Nanobody variants against an RNA-binding S4 domain-containing protein

The site on this RNA-binding S4 domain-containing protein from Acetobacteraceae posed a mixed chemical problem. Its strands carried aliphatic side chains interspersed with polar ones, while the surrounding loops held several arginines and lysines. A binder had to cover this surface while leaving buried polar groups with suitable partners. Nothing here was made or assayed; all structures and outcomes were computed.

Target sequence: MDAQRLDLWFFYARLAKSRNLCSNFIEKGTVRLNGQRILKAHSKVRVGDILTFPLPSAPMTIKVWQVLKLGNRRGPAPEAMQLYLDIKE

Starting nanobody (VHH): EVQLLESGGGEVQPGGSLRLSCAASGFTLSKYIMSWYRQAPGKQREWVSTIIKSGTTAYAESVKGRFTISRDNAKNTLYLQMSSLRAEDTAVYYCATLDKSGVSAYSHDFEFYWGQGTLVTVKP

Modelled complex:
Amino acid sequence: MDAQRLDLWFFYARLAKSRNLCSNFIEKGTVRLNGQRILKAHSKVRVGDILTFPLPSAPMTIKVWQVLKLGNRRGPAPEAMQLYLDIKE
Amino acid sequence: EVQLLESGGGEVQPGGSLRLSCAASGFTLSKYIMSWYRQAPGKQREWVSTIIKSGTTAYAESVKGRFTISRDNAKNTLYLQMSSLRAEDTAVYYCATLDKSGVSAYSHDFEFYWGQGTLVTVKP
């Protein structure tokens, strides 16, 4: 079963401008993977996993994303948005 | 209180079709995120498909074009229409809901509620 480092996946999903910023974000301890708080940027995600986290730019906004695809590059924003289902509400 | 009851599994030839059903009780299905997962013997659970409150659907790449998730709100029932079935689709299929009744805050965990599953066997 394929898995990808969360810092890399967030970078491909354009959560932040650099992979280092994505890693730092995860290490703050505000990300939950399938309900479990994680601290390690190299934590693995798989298709179907649920991520819950505050937006870096607007921390009062809590996002729930379902991983739809693993990434293979950091493309433009419309491509990045295809990596996840943004579960509003 | 929350109950999910899958049905519709069985044996089928390669290329065949089955429709799985998931009857929900204890909550209104259309107000929640509903998903199908499957687990083959000796393998990890695998996500198959999701339908969210708005009706937007998503599918794992391995089933796109072959499986369709839907719901009948009047019957409070979730469906998975499976076609072009292959041996690798053999698994126990589970419906699941993600409970968002608590706030999706950092201090609260999500809970999945699961059915007991229905076995789909695609003959070699």

Residues are numbered sequentially along each chain, without an antibody numbering scheme. In the starting model, the binder's framework W47 lay against target V47, G48, Q66 and L68, and its E61 formed a salt bridge with target K69. Every mutation was made in the binder, on the best design so far, called the incumbent.

1. Y106I+F110R replaced two CDR3 aromatics. Y106 had rested against target T30, P54 and I62, with a backbone hydrogen bond to R32, and F110 had covered target I50 and T52. The variant ranked about level with the incumbent. Neither new residue held a steady contact, and the binder's E61 salt bridge disappeared. The contacts did not explain why these losses cost so little.

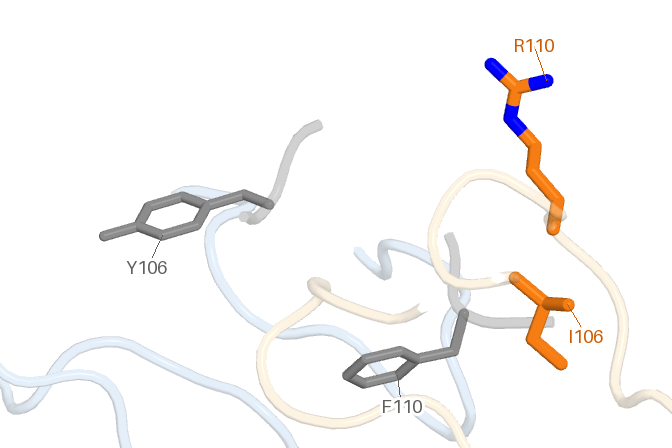
Y106I+F110R, with the old binder laid onto the new pose, old side chains gray and new ones orange; target residues, blue in close-ups, are too distant to be drawn here. In every panel, a dashed line is a polar contact in that particular model; a bond that most other predictions lack is treated as absent in the text.

2. S107G removed a CDR3 side chain from a residue that only grazed target R32. The prediction was essentially unchanged. Glycine had no lasting contact, and the binder lost its E61 salt bridge, Y106's contact with target T30 and F110's with target T52. These interactions appeared to carry little weight.

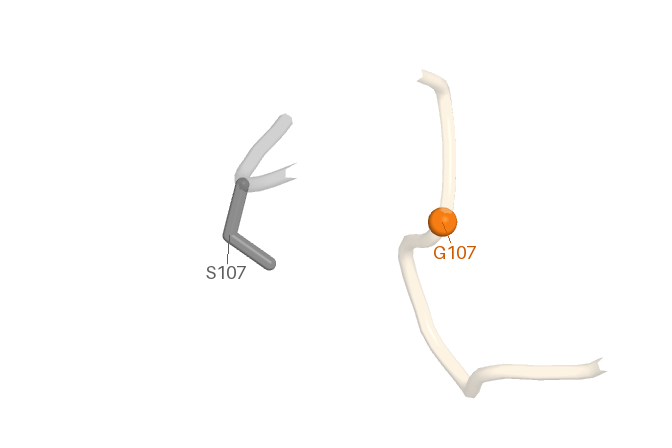
S107G, with the old binder laid onto the new pose and no target residue near enough to draw.

3. Y106Q+H108E exchanged the tyrosine lying on target T30, P54 and I62 along with a CDR3 histidine that brushed target R32. This pair came out about even with the incumbent. Q106 left the surface and the E61 salt bridge was lost, but E108 made a backbone hydrogen bond to target R32, perhaps replacing the one from Y106.

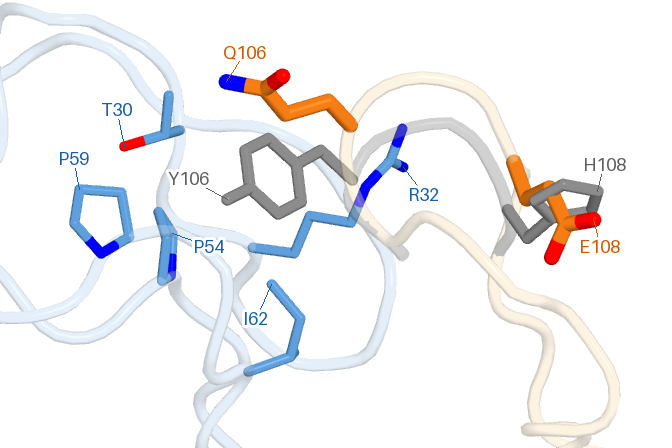
Y106Q+H108E beside target T30, R32, P54, P59 and I62.

4. Y106W enlarged the ring that sat on target T30, P54 and I62. The ranking hardly moved. The pose shifted, placing W106 against target M60, binder K100 against target E89 and binder H108 against target I62, while the E61 salt bridge broke. The gains and losses may have cancelled.

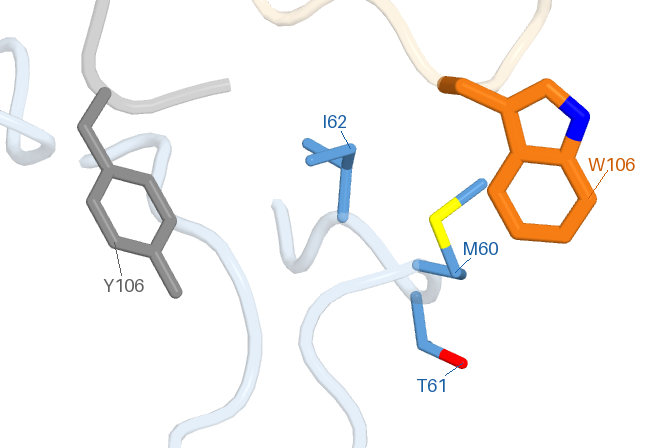
Y106W with target M60, T61 and I62, the old binder laid onto the new pose.

5. T50L put leucine in place of the CDR2 threonine that hydrogen-bonded to target Q66. It ranked far worse, and the model could not place the binder reliably. Leucine is larger and has no hydroxyl, so a lost hydrogen bond, crowding or both were plausible causes.

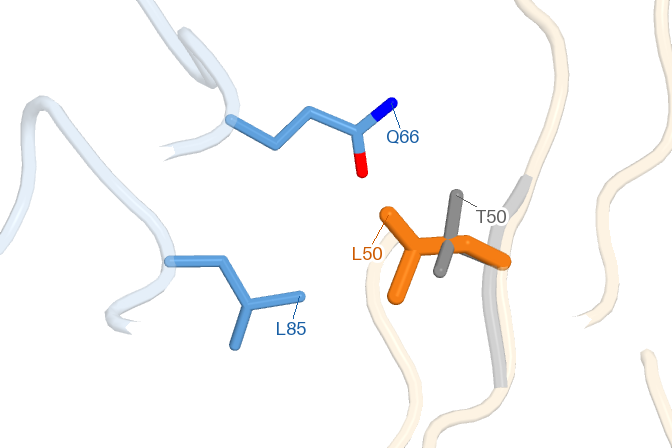
T50L laid onto the earlier design's pose, beside target Q66 and L85.

6. T50Q+Y106F lengthened the polar partner of target Q66 and removed the hydroxyl from the ring on target T30, P54 and I62. The variant came out far behind in the prediction, with no dependable pose. Earlier tolerance at position 106 made T50Q the likelier cause. Glutamine can form hydrogen bonds, but its reach may have been unsuitable.

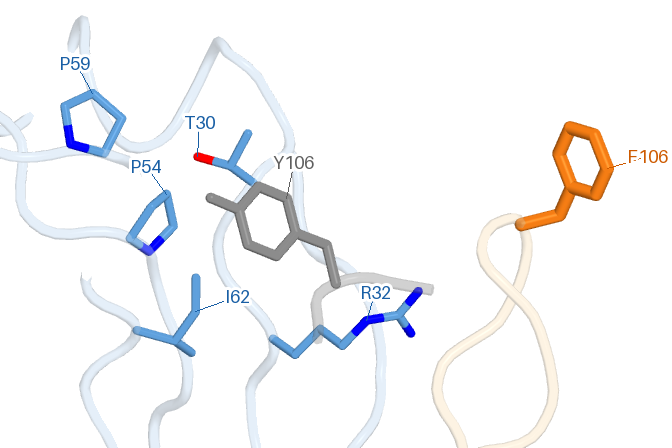
Y106F laid onto the earlier design's pose, with target T30, R32, P54, P59 and I62.

7. T50G+T56S trimmed two CDR2 threonines, the first bonded to target Q66 and the second just reaching target L85. The pair underperformed heavily in silico and yielded no trustworthy pose. T56S was not tested separately, but every replacement of T50 had now accompanied a large drop. Crowding could not account for glycine, suggesting a need for threonine's particular shape and hydroxyl.

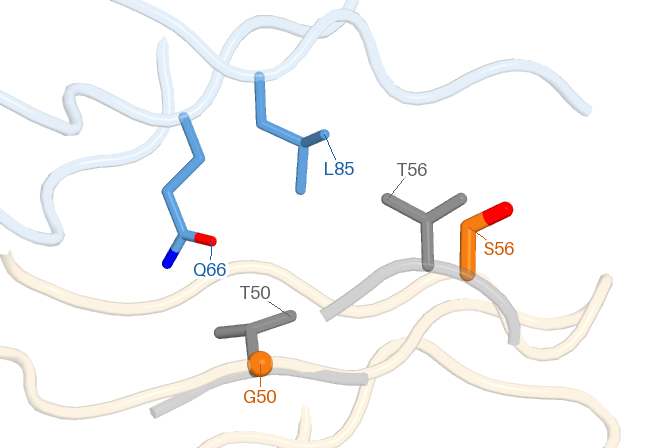
T50G+T56S near target Q66 and L85.

8. A105G deleted a CDR3 methyl group at a position in marginal contact with target R32. It ranked about the same as the incumbent. G105 had no stable contact, and binder Y106 lost its backbone hydrogen bond to target R32, which again seemed dispensable.

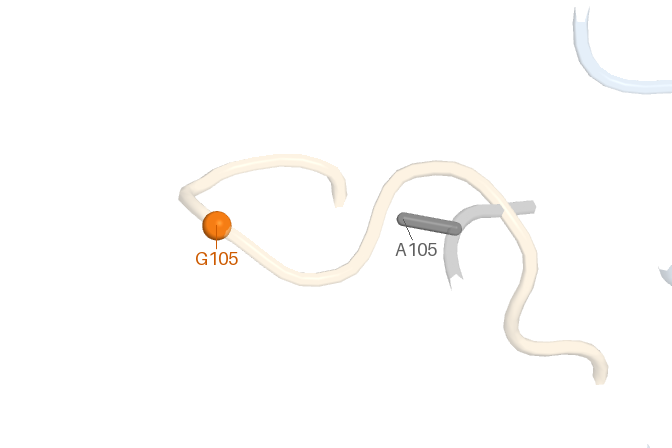
A105G, with the old binder laid onto the new pose and no target residue within drawing distance.

9. F110P substituted proline for the ring covering target I50 and T52. The prediction showed no clear difference. Proline made no persistent contact, and the bond between binder Y106 and target R32 vanished. Such tolerance suggested that CDR3 was only loosely seated in the starting design, which remained the incumbent.

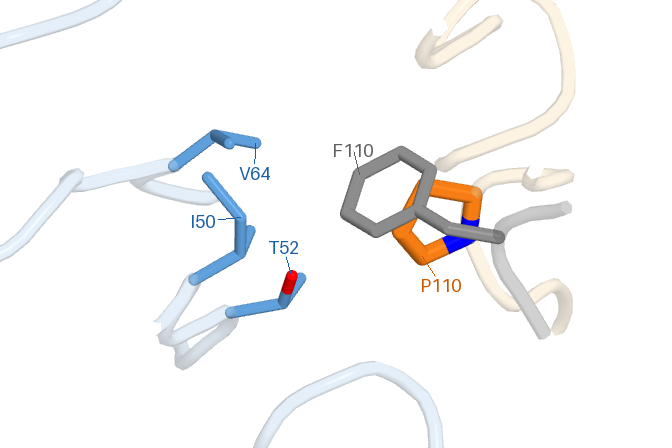
F110P with target I50, T52 and V64.

10. K100L replaced a CDR3 lysine that skimmed target I87, K88 and E89. The variant came out far ahead in the prediction and became the incumbent. L100 settled against target V64, and the loop's contacts reorganized: binder V103 met target I62, A105 met target M60, and H108 hydrogen-bonded to the backbone of target T30. Binder Y106 gave up its earlier contacts. Leucine probably suited this aliphatic strand surface because it could be buried without the cost of stripping water from a charge.

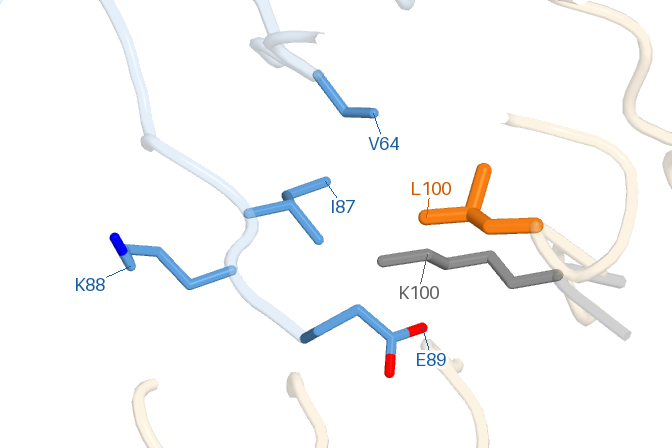
K100L among target V64, I87, K88 and E89.

11. A58W+Y106W, made with K100L retained, enlarged a CDR2 alanine touching target L68 and a tyrosine now without a steady partner. It ranked worse. W58 reached both L68 and L85 of the target, W106 stayed unengaged, and binder H108 gained a backbone hydrogen bond to target T52. The added contacts did not explain the decline, and neither mutation could be singled out.

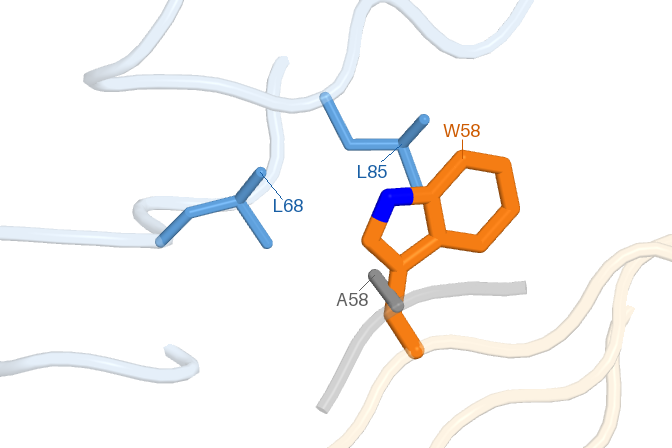
A58W against target L68 and L85.

12. H108L changed a histidine that now hydrogen-bonded to the target's T30 backbone and lay against R32, T52, F53, P54 and I62. The result was roughly a tie, so the mutation was not kept. Leucine contacted target T30, R32, T52 and I62, and its nonpolar packing may have offset the missing hydrogen bond.

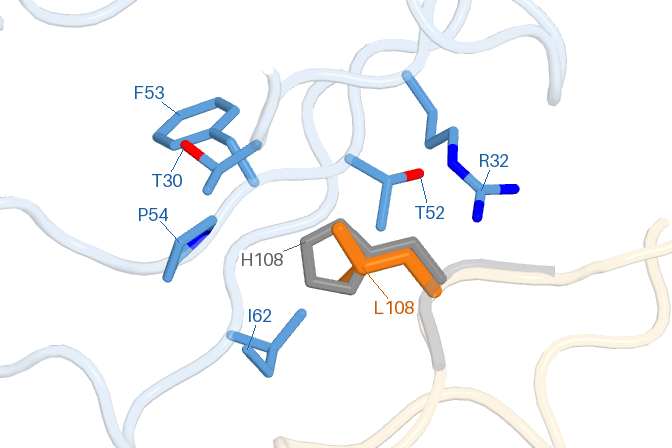
H108L with target T30, R32, T52, F53, P54 and I62.

13. L100W+F110W enlarged the leucine on target V64 and the phenylalanine spanning target N34, G35, I50 and T52. This variant underperformed the incumbent in silico. W100 touched target K88 instead of V64, and W110 kept only target N34 and G35. Binder H108 also lost its bond to target T30 and its contact with F53. Either indole may have been too bulky to sit on the strands.

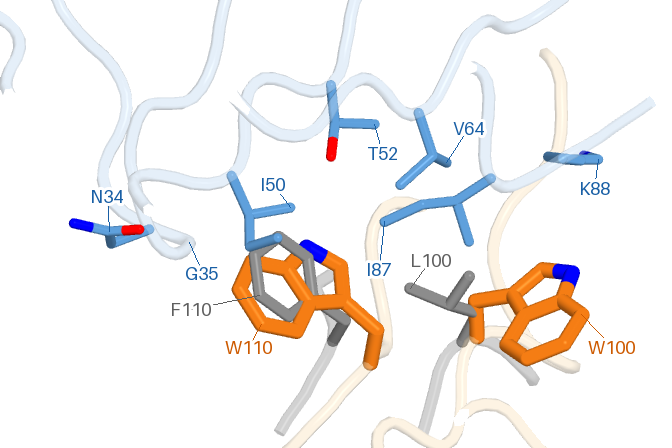
L100W+F110W with target N34, G35, I50, T52, V64, I87 and K88.

14. I33V+H108L shortened the CDR1 isoleucine resting on target I87 and replaced the histidine bonded to the target's T30 backbone. The combination ranked better, and both mutations joined K100L in the incumbent. V33 still touched target I87, while L108 lay on target R32, T52 and I62. Binder I52 and L100 gained contacts with target I87, and V103 with target K88. Since H108L alone had been neutral, the gain pointed to I33V, by itself or together with L108. The smaller valine may have let its neighbours close around target I87.

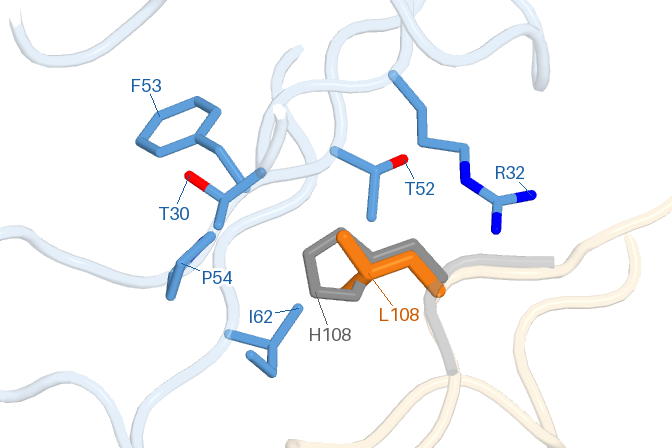
H108L in the double variant, with target T30, R32, T52, F53, P54 and I62.

15. Y106N put a small amide where the tyrosine made only glancing contact with target M60. It came out level, and the incumbent stood. Asparagine found no regular partner, consistent with a position that contributed little.

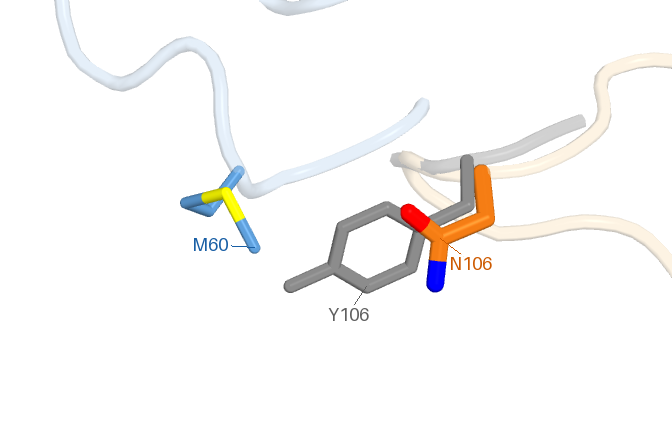
Y106N near target M60.

16. L100F+S104W introduced aromatics for the leucine on target V64, I87 and K88 and for a CDR3 serine at the edge of target I62. The variant fell behind in the prediction. F100 contacted target I50, V64 and I87, while W104 scarcely reached I62. Binder V103 lost target K88, and binder F112 lost target I50. Extra bulk may have displaced these neighbours, although the two mutations were not separated.

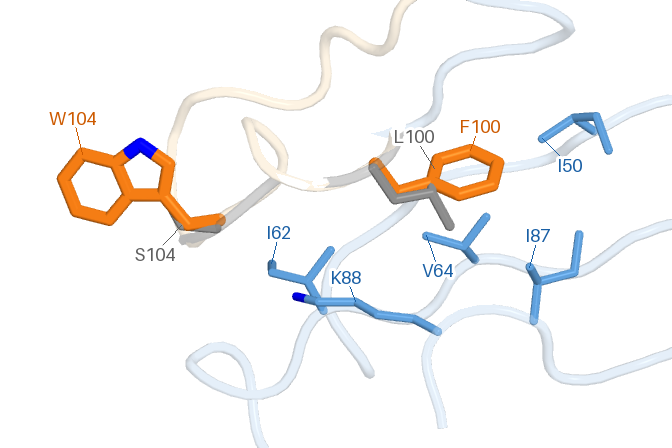
L100F+S104W with target I50, I62, V64, I87 and K88.

The best design overall was variant 14, which carried I33V+K100L+H108L and ranked far better than the start, with a confidently predicted interface.

Final sequence: EVQLLESGGGEVQPGGSLRLSCAASGFTLSKYVMSWYRQAPGKQREWVSTIIKSGTTAYAESVKGRFTISRDNAKNTLYLQMSSLRAEDTAVYYCATLDLSGVSAYSLDFEFYWGQGTLVTVKP

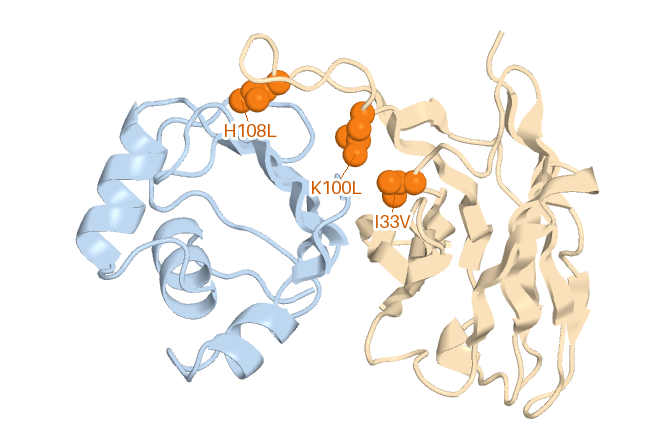
The whole final complex, with the target pale blue, the binder pale orange and side chains that differ from the start shown as orange spheres.

The predictions favored a binder that covered the target's strands with moderately sized nonpolar side chains while keeping a small polar partner for target Q66. The clearest preferences were threonine at binder position 50 for that hydrogen bond, and leucine at 100 against target V64 and I87. Valine at 33, beside target I87, was favored in combination with leucine at 108, over target T52 and I62.

The rest of the modelled interface included binder W47 and A58 on target L68, binder I52 on target L85 and I87, and binder L98, F110 and F112 around target I50. Binder V103 and A105 reached target I62 and M60 respectively, and D109 formed a salt bridge with target R32. Most of these were never varied alone, so their individual importance remained uncertain. Binder position 106 accepted quite different side chains.

The predictions argued against replacing T50 or leaving lysine at 100. They also disfavored the paired aromatic enlargements at 58 and 106, 100 and 110, and 100 and 104, even where the larger rings reached new target residues.